Changing an antibody Fv against ribosome-binding factor A

The target was ribosome-binding factor A from a Clostridiales bacterium: MSERILRVNSEIQKAISYIIANEIKNPLIKGLITVTKVDTTADLDQCKVYLSIFEEDTKDEVFNQIKHSAGFIRRELARAVDLRKVPFLTFYLDESFAYGSKIDETINKINEDRNN

The starting Fv, numbered sequentially along each chain, was: VH: EVQLQESGPSLVKPSQTLSLTCSVTGDSITNDAWSWIRKFPGNKLEYMGYIDYDGNTYYHPSLKSRISITRDTSKNQHYLQLSSVTTEDTATYYCANFSGRYWGEGTLVTVSA VL: DIVLTQSPATLSVTPGDSVSLSCRASQSISNRLHWYQQKSHESPRLLIKYASTLLSGIPSRFSGSGSGTDFTLSINSVETEDFGMYFCQQTKDEPDTFGGGTKLEIK

The predicted pose of the binder on its target:
């Protein structure tokens, strides 16, 4: 991955994180939402945005509402970043957070067994 | 290089509809959202509205009953229509992209009997 | 609507002077304040976005600062090509609004 695309991804990730946390006015989009990574094509045509949504009870609805806000997010991104072209955004759930939590639970259980 | 150029009549009579065209070269208009801004005598700027990537529009509330922003992606143009004009609509009209990075040269429109 | 008040209305200086232009918002707009320059017979030119981010190609003698309600555009050592109008714009709440402008003119 080129240094240019690494910088582009970093700028886009920061901008989208800010937009979701502070600029979206949809009241259904609430709770802890993290942009865990973005993956932008070299021609700036496409950008995959990976989201972690903490609240399991509302995760699917919040994700759905974020997808419906894609046009707003892309417009705000166009203002926030200095790119020749603002990529089309596609959103994905990042399940690696849940996997990491399962690993932590397993480690804690192993440590408890050793102490006992 | 993205370039914008406004075109349309320079003189419009009161009660008529002002119609302006913004022609875009150097990029497809589907790759951005597009705004209209006007500058009144006395240097007051007013943000009139925009059309976004999906063709959805936003209009300034004071203009909402009179304004229409549309686009034709095959001609790579977007358009402003402002109906029922009065002398208070005399201004220089600019098209710009949403972020304000690219602006047209502006076109003076005078509303006079 | 959020009102942006720019001061002074006119600033007369000699090339080489350093100046500061003020923009005050009627309510907090966080950092959603942008600065434009407009010279005679030209279109507005975006200089600074988000209060302090200088656009590519803009001379480094321009800088911006502030957040909330009080914002400043600074020009270190004004050059002859810098004379003209300067406008601030807010994009926190619709409708987007502009300040009344500051005219930077030669003394």
């Amino acid at each position: 991955m080129s240094e240019r695309i690494l910088r582009v991804n970093s700028e886009i990730q920061k901008a989208i994180s800010y937009i979701i946390a502070n600029e979206i006015k949809n009241p259904l989009i609430k709770g802890l939402i993290t942009v865990t990574k973005v993956d932008t094509t070299a021609d700036l045509d496409q950008c995959k945005v990976y989201l972690s949504i903490f609240e399991e009870d509302t995760k699917d609805e919040v994700f759905n509402q974020i997808k419906h806000s894609a046009g707003f997010i892309r417009r705000e991104l166009a203002r926030a970043v200095d790119l020749r072209k603002v990529p089309f955004l596609t959103f994905y759930l990042d399940e690696s957070f849940a996997y990491g939590s399962k690993i932590d639970e397993t480690i804690n259980k192993i440590n408890e067994d050793r102490n006992n | 290089e993205v370039q914008l150029q406004e075109s349309g009549p320079s003189l419009v009579k009161p009660s008529q509809t002002l119609s302006l065209t913004c022609s875009v070269t150097g990029d497809s208009i589907t790759n951005d959202a597009w705004s209209w801004i006007r500058k009144f005598p006395g240097n007051k700027l007013e943000y009139m509205g925009y059309i976004d990537y999906d063709g959805n529009t936003y209009y300034h509330p004071s203009l909402k009953s009179r304004i229409s922003i549309t686009r034709d992606t095959s001609k790579n143009q977007h358009y402003l229509q402002l109906s029922s004009v009065t002398t208070e609509d005399t201004a220089t009209y600019y098209c710009a992209n949403f972020s304000g990075r690219y602006w047209g040269e502006g076109t003076l429109v005078t509303v006079s009997a | 609507d959020i009102v942006l008040t720019q001061s002074p209305a006119t600033l007369s200086v000699t090339p080489g002077d350093s100046v500061s232009l003020s923009c005050r918002a009627s309510q907090s707009i966080s950092n959603r304040l942008h600065w434009y320059q407009q010279k005679s017979h030209e279109s507005p030119r975006l200089l600074i976005k988000y209060a302090s981010t200088l656009l590519s190609g803009i001379p480094s003698r321009f800088s911006g600062s502030g957040s909330g309600t009080d914002f400043t555009l600074s020009i270190n050592s004004v050059e002859t090509e810098d004379f003209g109008m300067y406008f601030c714009q807010q994009t926190k709440d619709e409708p987007d609004t502009f300040g009344g402008g500051t005219k930077l003119e030669i003394k």

Every structure and effect described here came from a model that predicts and assesses the interface, and none was measured.

The first mutant was VL R32Y. This CDR-L1 arginine lay against target E23 and formed salt bridges with E23 and E76, although it also sat near the like charge of target R79. The calculation strongly disfavored the change, and the starting design remained the incumbent. The model could not place the mutant on the target with confidence. Tyrosine cannot pair with the two glutamates as a cation does, and that loss probably outweighed any relief of repulsion.

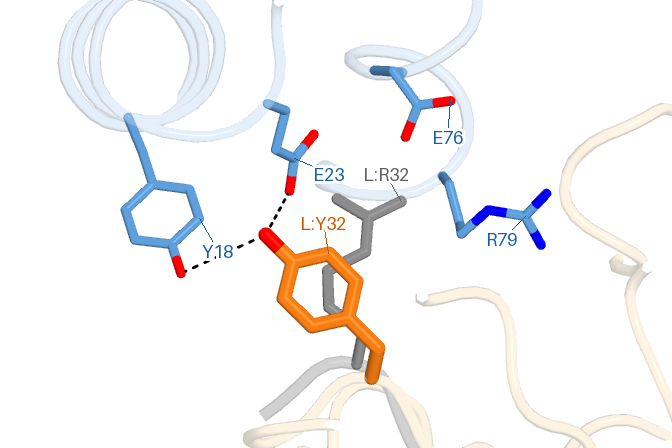
VL R32Y near target Y18, E23, E76 and R79, with the old side chain in gray, the new one in orange and target residues in blue. Throughout, dashed lines are the polar contacts of just the one model drawn; the text follows the consensus of the predictions, so the two can differ.

VH R101N replaced a CDR-H3 arginine that formed a salt bridge with target D82. By the model, this mutant was less likely to bind, and it was dropped. No reliable complex emerged, but a short, neutral asparagine would have neither the reach nor the charge to preserve the ion pair.

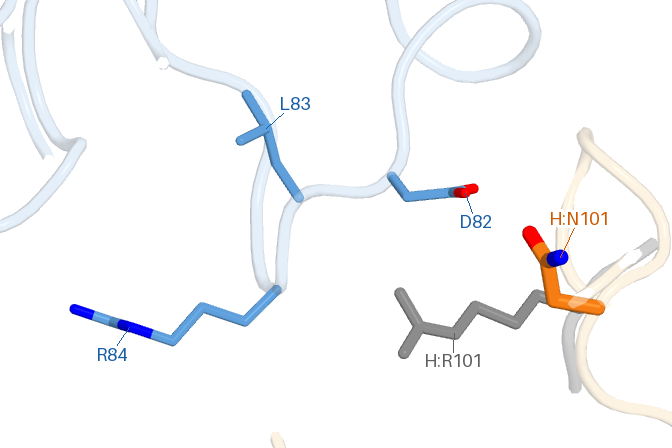
VH R101N beside target D82, L83 and R84.

VH Y53N+VL Y50N exchanged two tyrosines. The one in CDR-H2 rested on target R74 and R75, and the one in CDR-L2 on R79 and A80. Binding became far less likely by the model, so both tyrosines stayed. The mutant's position on the target was uncertain. Aromatic rings offer broad surfaces to arginine side chains, which asparagine cannot match, but the cost could not be divided between the two changes.

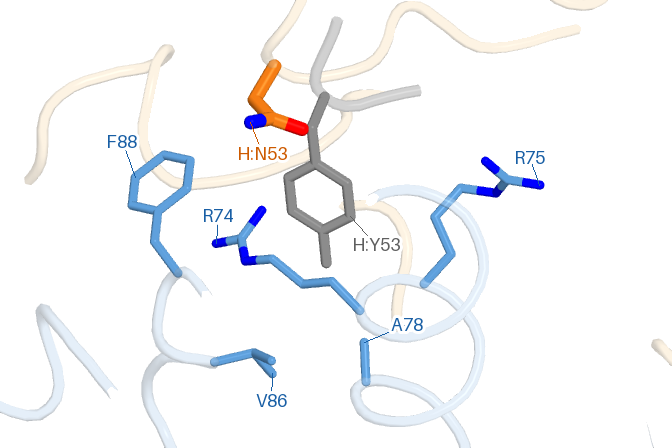
VH Y53N with target R74, R75, A78, V86 and F88.

VL Y50E changed only the tyrosine over target R79 and A80. The calculation disfavored it, and it was discarded. Although a glutamate near an arginine might seem attractive, no dependable binding arrangement was found. The site appeared to need a ring's packing surface more than a negative charge.

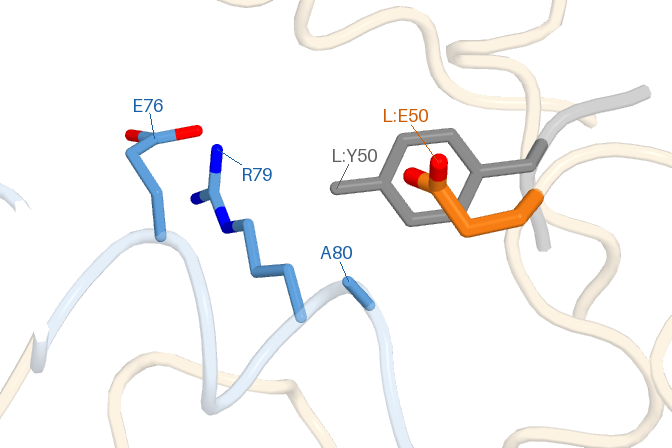
VL Y50E near target E76, R79 and A80.

In VH F98L+VL N31V, the CDR-H3 phenylalanine had contacted target R75 and R79 and made a backbone hydrogen bond to R79, while the CDR-L1 asparagine had only grazed target Y18. The model judged the pair much less likely to bind, and the incumbent stood. It gave no trustworthy structure to inspect. Losing the ring between two arginines was the more plausible cause, though neither change was tested alone.

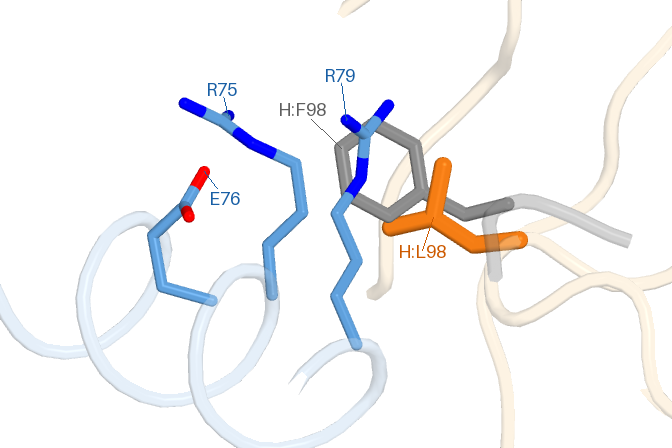
VH F98L with target R75, E76 and R79.

VH N56D altered a CDR-H2 residue that had no persistent contact with the target. This mutant was favored by the calculation and became the incumbent. The aspartate made no lasting contact either, so the contacts did not explain the gain. A longer-range attraction to this arginine-rich face of the target was one possibility.

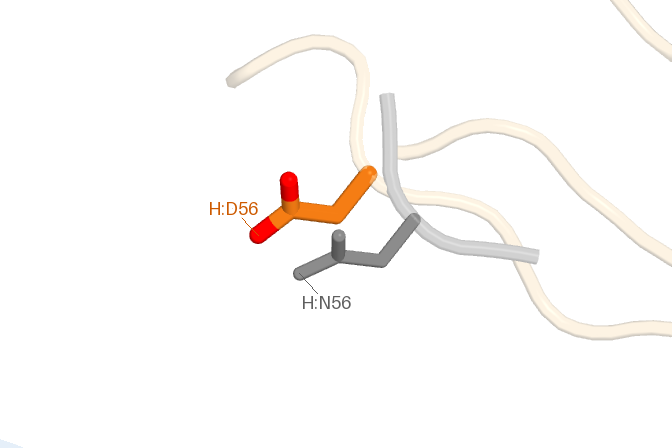
VH N56D, with no target residue close enough to be drawn.

VL S30A removed the hydroxyl from a CDR-L1 serine that did not consistently touch the target. The predicted likelihood of binding was essentially unchanged, and the serine was retained. Alanine also stayed clear of the target, which suggested that the hydroxyl contributed little.

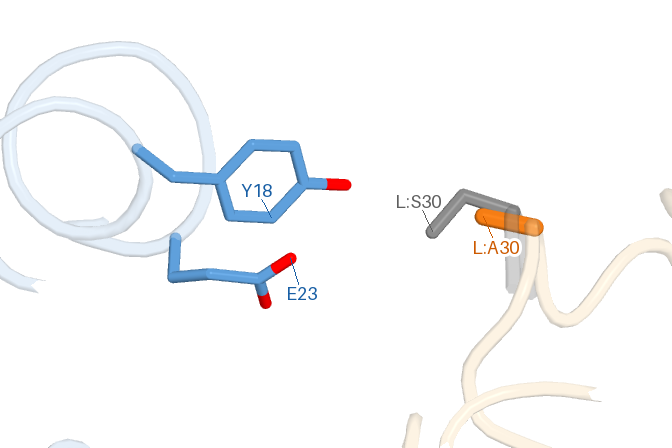
VL S30A near target Y18 and E23.

VH S99G+R101N combined two changes in CDR-H3, where S99 lay against target R79 and R101 paired with target D82. The calculation came out heavily against this mutant, and neither change was kept. The complex could not be modelled reliably. R101N had already been costly alone, and glycine may have added to the cost by removing a contact and loosening the loop.

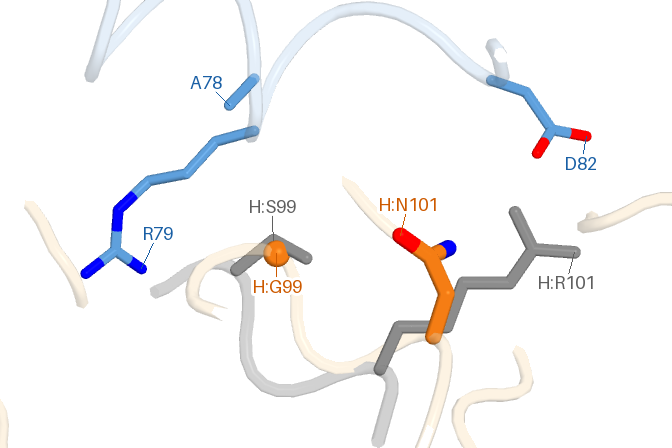
VH S99G+R101N beside target A78, R79 and D82.

VH Y53F took the hydroxyl off the ring that rested on target R74 and R75. By the model, the mutant was more likely to bind, and it took over as incumbent, carrying VH N56D with it. Phenylalanine kept both arginine contacts and also reached target V86. A wholly nonpolar ring probably fitted better against the valine and the hydrocarbon portions of the arginines.

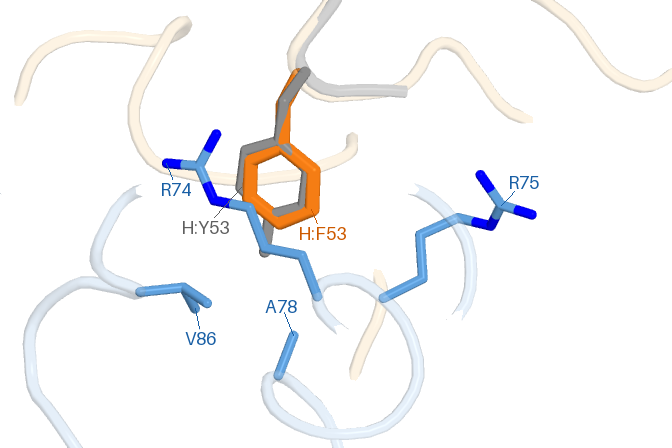
VH Y53F with target R74, R75, A78 and V86.

VH F98P+VL Y50W changed two rings that bordered target R79, with VH F98 also touching R75 and VL Y50 also touching A80. The pair was strongly disfavored and was set aside. The model settled on no convincing complex. Proline removes the aromatic surface and constrains the backbone, while tryptophan may have been too large for its site, so either could have been responsible.

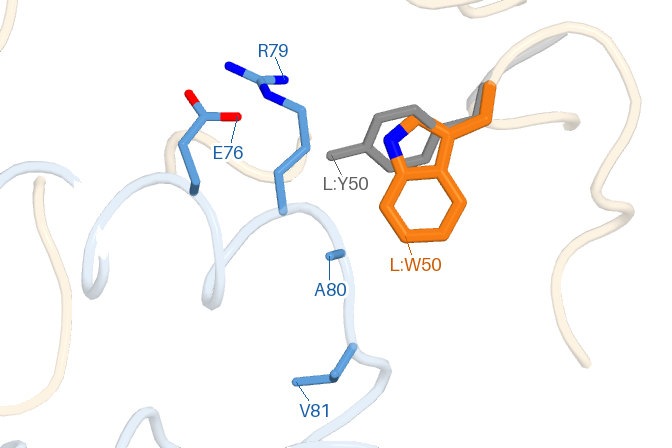
VL Y50W, laid onto the incumbent's pose, with target E76, R79, A80 and V81.

VH F53Q put a polar, flexible side chain in place of the ring touching target R74, R75 and V86. This made binding far less likely by the model, and phenylalanine stayed. The mutant could not be positioned with any certainty. Because the change was made alone, it gave good grounds to infer that this site depended on a flat, largely nonpolar surface.

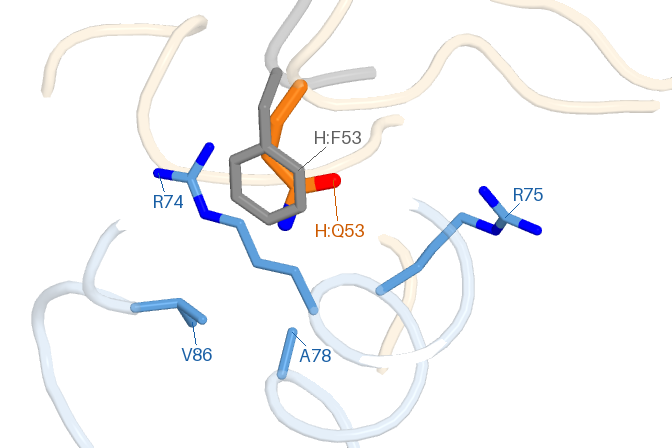
VH F53Q with target R74, R75, A78 and V86.

VL N31I replaced the asparagine that brushed target Y18. The calculation neither favored nor disfavored it, and the incumbent was unchanged. Isoleucine did settle against Y18, and the backbone hydrogen bond from VH F98 to target R79, which came and went among the models, reappeared. Extra contact at this edge of the interface evidently brought no net benefit. The tolerance of a branched side chain here also pointed toward VH F98L as the main liability in the earlier pairing with VL N31V.

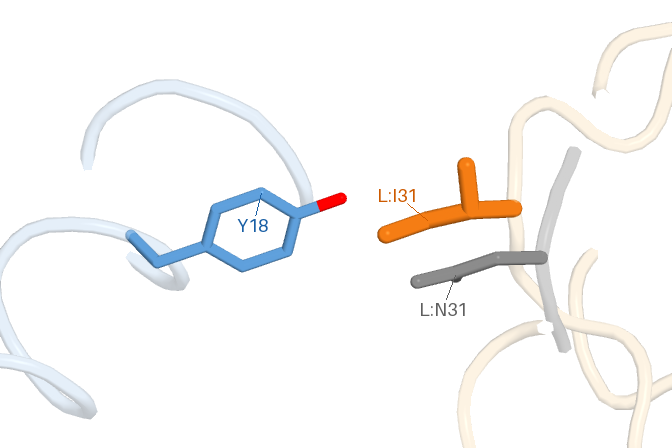
VL N31I beside target Y18.

VH D27S+VL Y50L changed a CDR-H1 aspartate in slight contact with target R84 and K85, together with the tyrosine over R79 and A80. The mutant was less likely to bind, by the model, and was not carried forward. Serine had no stable target contact, and leucine held A80 but lost R79. A new salt bridge from VL K92 to target E23 and the VH F98 backbone bond to R79 did not compensate. Both the lost ring and the lost negative charge could have mattered.

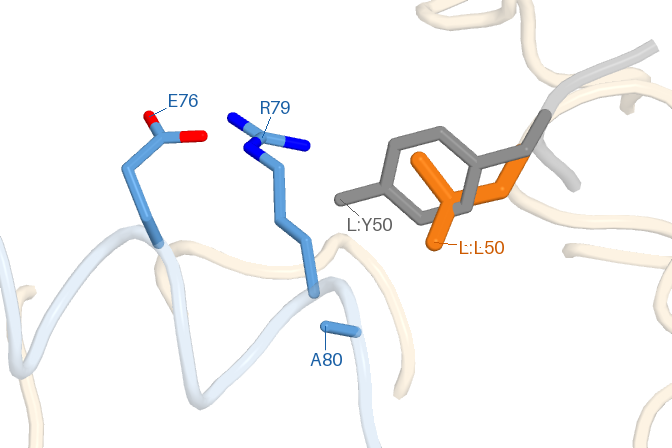
VL Y50L near target E76, R79 and A80.

VH F53M+VL Y50V substituted aliphatic side chains for the ring on target R74, R75 and V86 and the ring on R79 and A80. The calculation disfavored this by a wide margin, and both rings were retained. Methionine touched only R74, and valine only A80. VH Y50 lost its packing and hydrogen bond with target R75, and the hydrogen bond from VL K49 to the target backbone moved from R79 to A78. New hydrogen bonds linked the VH N31 backbone to target R74 and VL S30 to target Y18. The Fv seemed to have shifted, which suggested that hydrophobicity alone could not replace the shape of one or both rings.

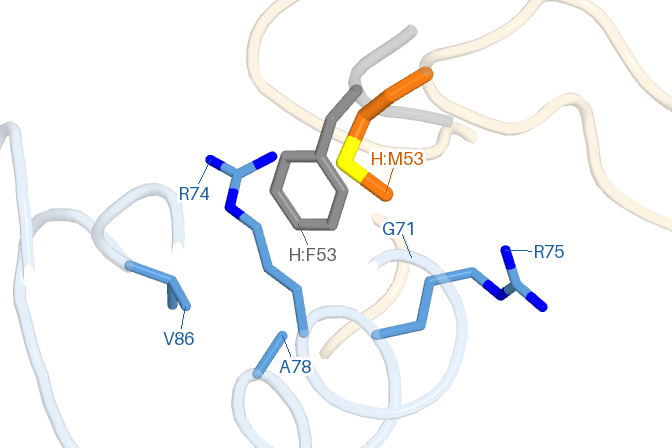
VH F53M with target G71, R74, R75, A78 and V86.

VH N31Y+VL N31S changed an asparagine in each chain. The one in CDR-H1 lay against target K85 and shared a backbone-to-backbone hydrogen bond with V86, while the one in CDR-L1 just reached target Y18. The model found the mutant more likely to bind, and it became the incumbent. Tyrosine preserved both VH contacts, whereas serine had no regular contact with the target. Target R84 gained a hydrogen bond from the VH G26 backbone and a salt bridge with VH D27, and the VH F98 backbone bond to R79 was present again. The larger ring may have seated CDR-H1 more closely on the target loop, but the gain could be credited only to the pair.

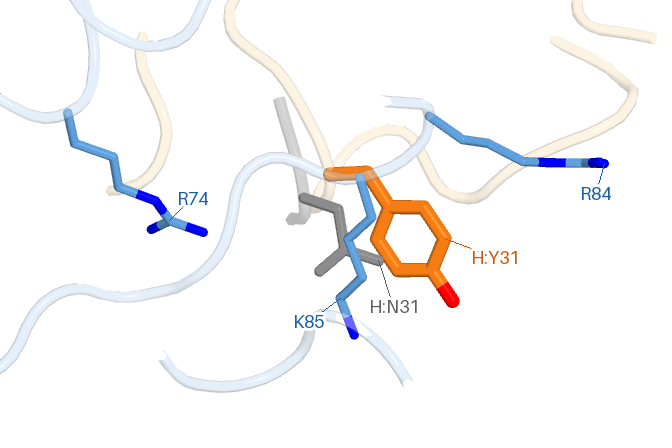
VH N31Y beside target R74, R84 and K85.

VH Y31N+VL T91R restored the asparagine at the position contacting target K85 and V86, and replaced a CDR-L3 threonine that lay against target R79. By the model, binding was much less likely, so the incumbent held. No credible complex was obtained. Earlier designs had accommodated VH N31, which made VL T91R the stronger suspect, since it would crowd a long, positive side chain against a target arginine.

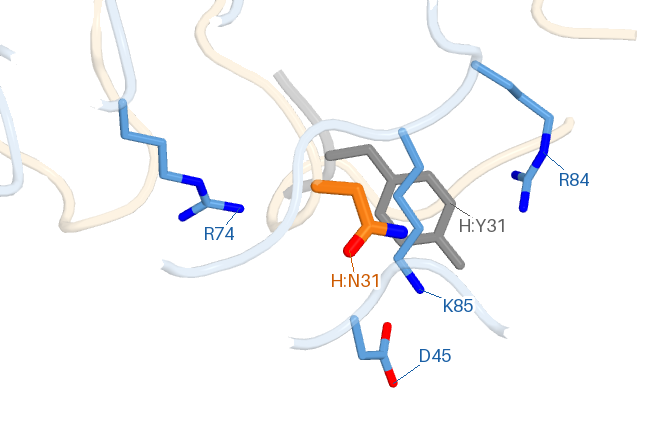
VH Y31N near target D45, R74, R84 and K85.

VH Y58F removed the hydroxyl from a CDR-H2 tyrosine with no sustained target contact. The calculation showed no appreciable difference, and the change was not adopted. Phenylalanine likewise stayed off the target. Elsewhere, VL D96 formed a salt bridge with target R79, as it had in the starting design, and VH G26 lost its bond to R84. The hydroxyl appeared to matter little at this position.

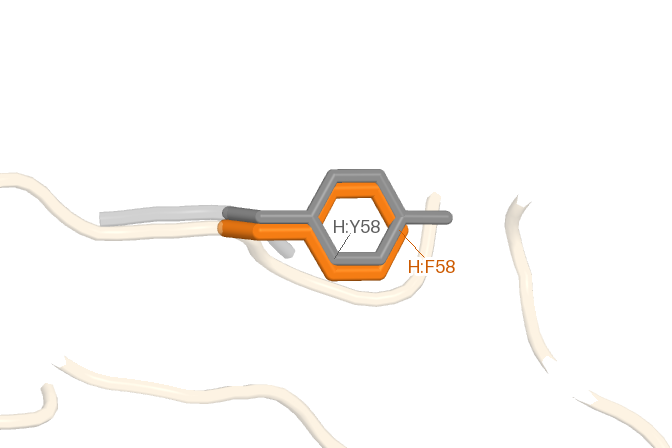
VH Y58F, with no target residue near enough to be shown.

VL T91S+P95A made two changes in CDR-L3, at the threonine against target R79 and at a proline that kept no contact with the target. This mutant was disfavored by the calculation and was rejected. Serine only skimmed R79, alanine made no steady contact, and VH F98 lost its backbone bond to R79. Salt bridges from VL E94 to target R75 and from VL D96 to R79 did not offset this. The missing methyl group may have loosened the packing around R79, or the loop may have needed the rigidity of proline.

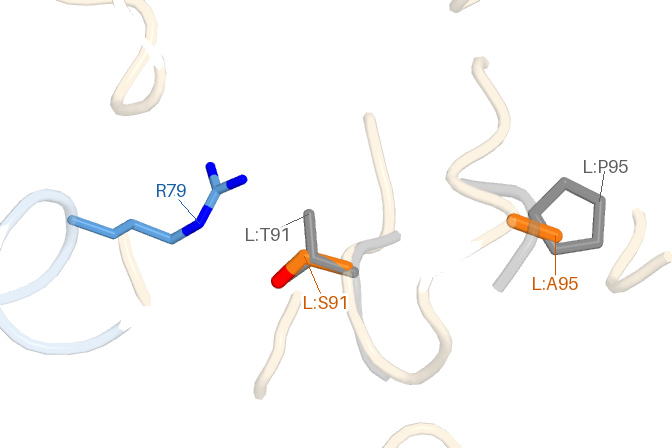
VL T91S+P95A beside target R79.

The best design overall was therefore the incumbent carrying VH N31Y+Y53F+N56D and VL N31S. By the model, it was far more likely to bind than the starting Fv, and its interface was predicted with confidence.

Its sequence was: VH: EVQLQESGPSLVKPSQTLSLTCSVTGDSITYDAWSWIRKFPGNKLEYMGYIDFDGDTYYHPSLKSRISITRDTSKNQHYLQLSSVTTEDTATYYCANFSGRYWGEGTLVTVSA VL: DIVLTQSPATLSVTPGDSVSLSCRASQSISSRLHWYQQKSHESPRLLIKYASTLLSGIPSRFSGSGSGTDFTLSINSVETEDFGMYFCQQTKDEPDTFGGGTKLEIK

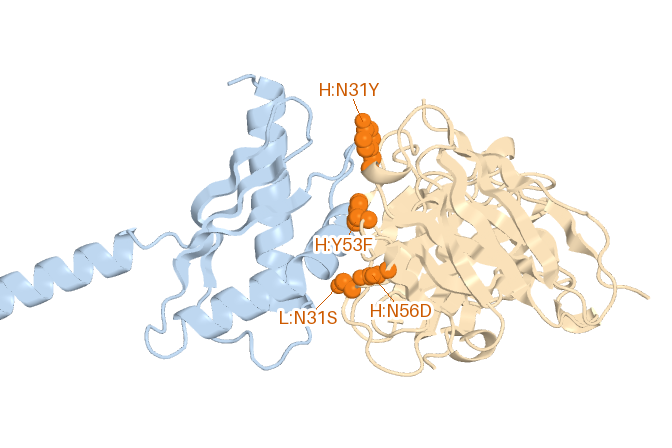
The whole final complex, with the target in pale blue, the Fv in pale orange and the side chains that differ from the start as orange spheres.

Taken together, the predictions favored a binder that surrounded the target's helical arginines R74, R75 and R79 with aromatic rings. Phenylalanine was the best residue tried at VH 53, where it also met target V86. VH F98 contacted both R75 and R79, and VL Y50 covered R79 and A80, with the compact VL T91 and VH S99 close against R79. VH Y50 and D52 supplied a hydrogen bond and a salt bridge to R75, and VL K49 bonded to the target backbone at R79 and A80.

Around this core, the predictions favored complementary charges, most clearly VL R32 for target E23 and E76 and VH R101 for target D82. The best design also paired VH D27 with target R84 and VL D93 with target K25. Aspartate was preferred at VH 56 despite making no steady contact, and tyrosine at VH 31, against target K85, was favored in combination with serine at VL 31. The changes tried alone at VL 30, VL 31 and VH 58 made little difference. By the model, the things to avoid were neutralizing either binder arginine, trading the central rings for polar or aliphatic side chains, and probably placing a bulky positive residue beside target R79.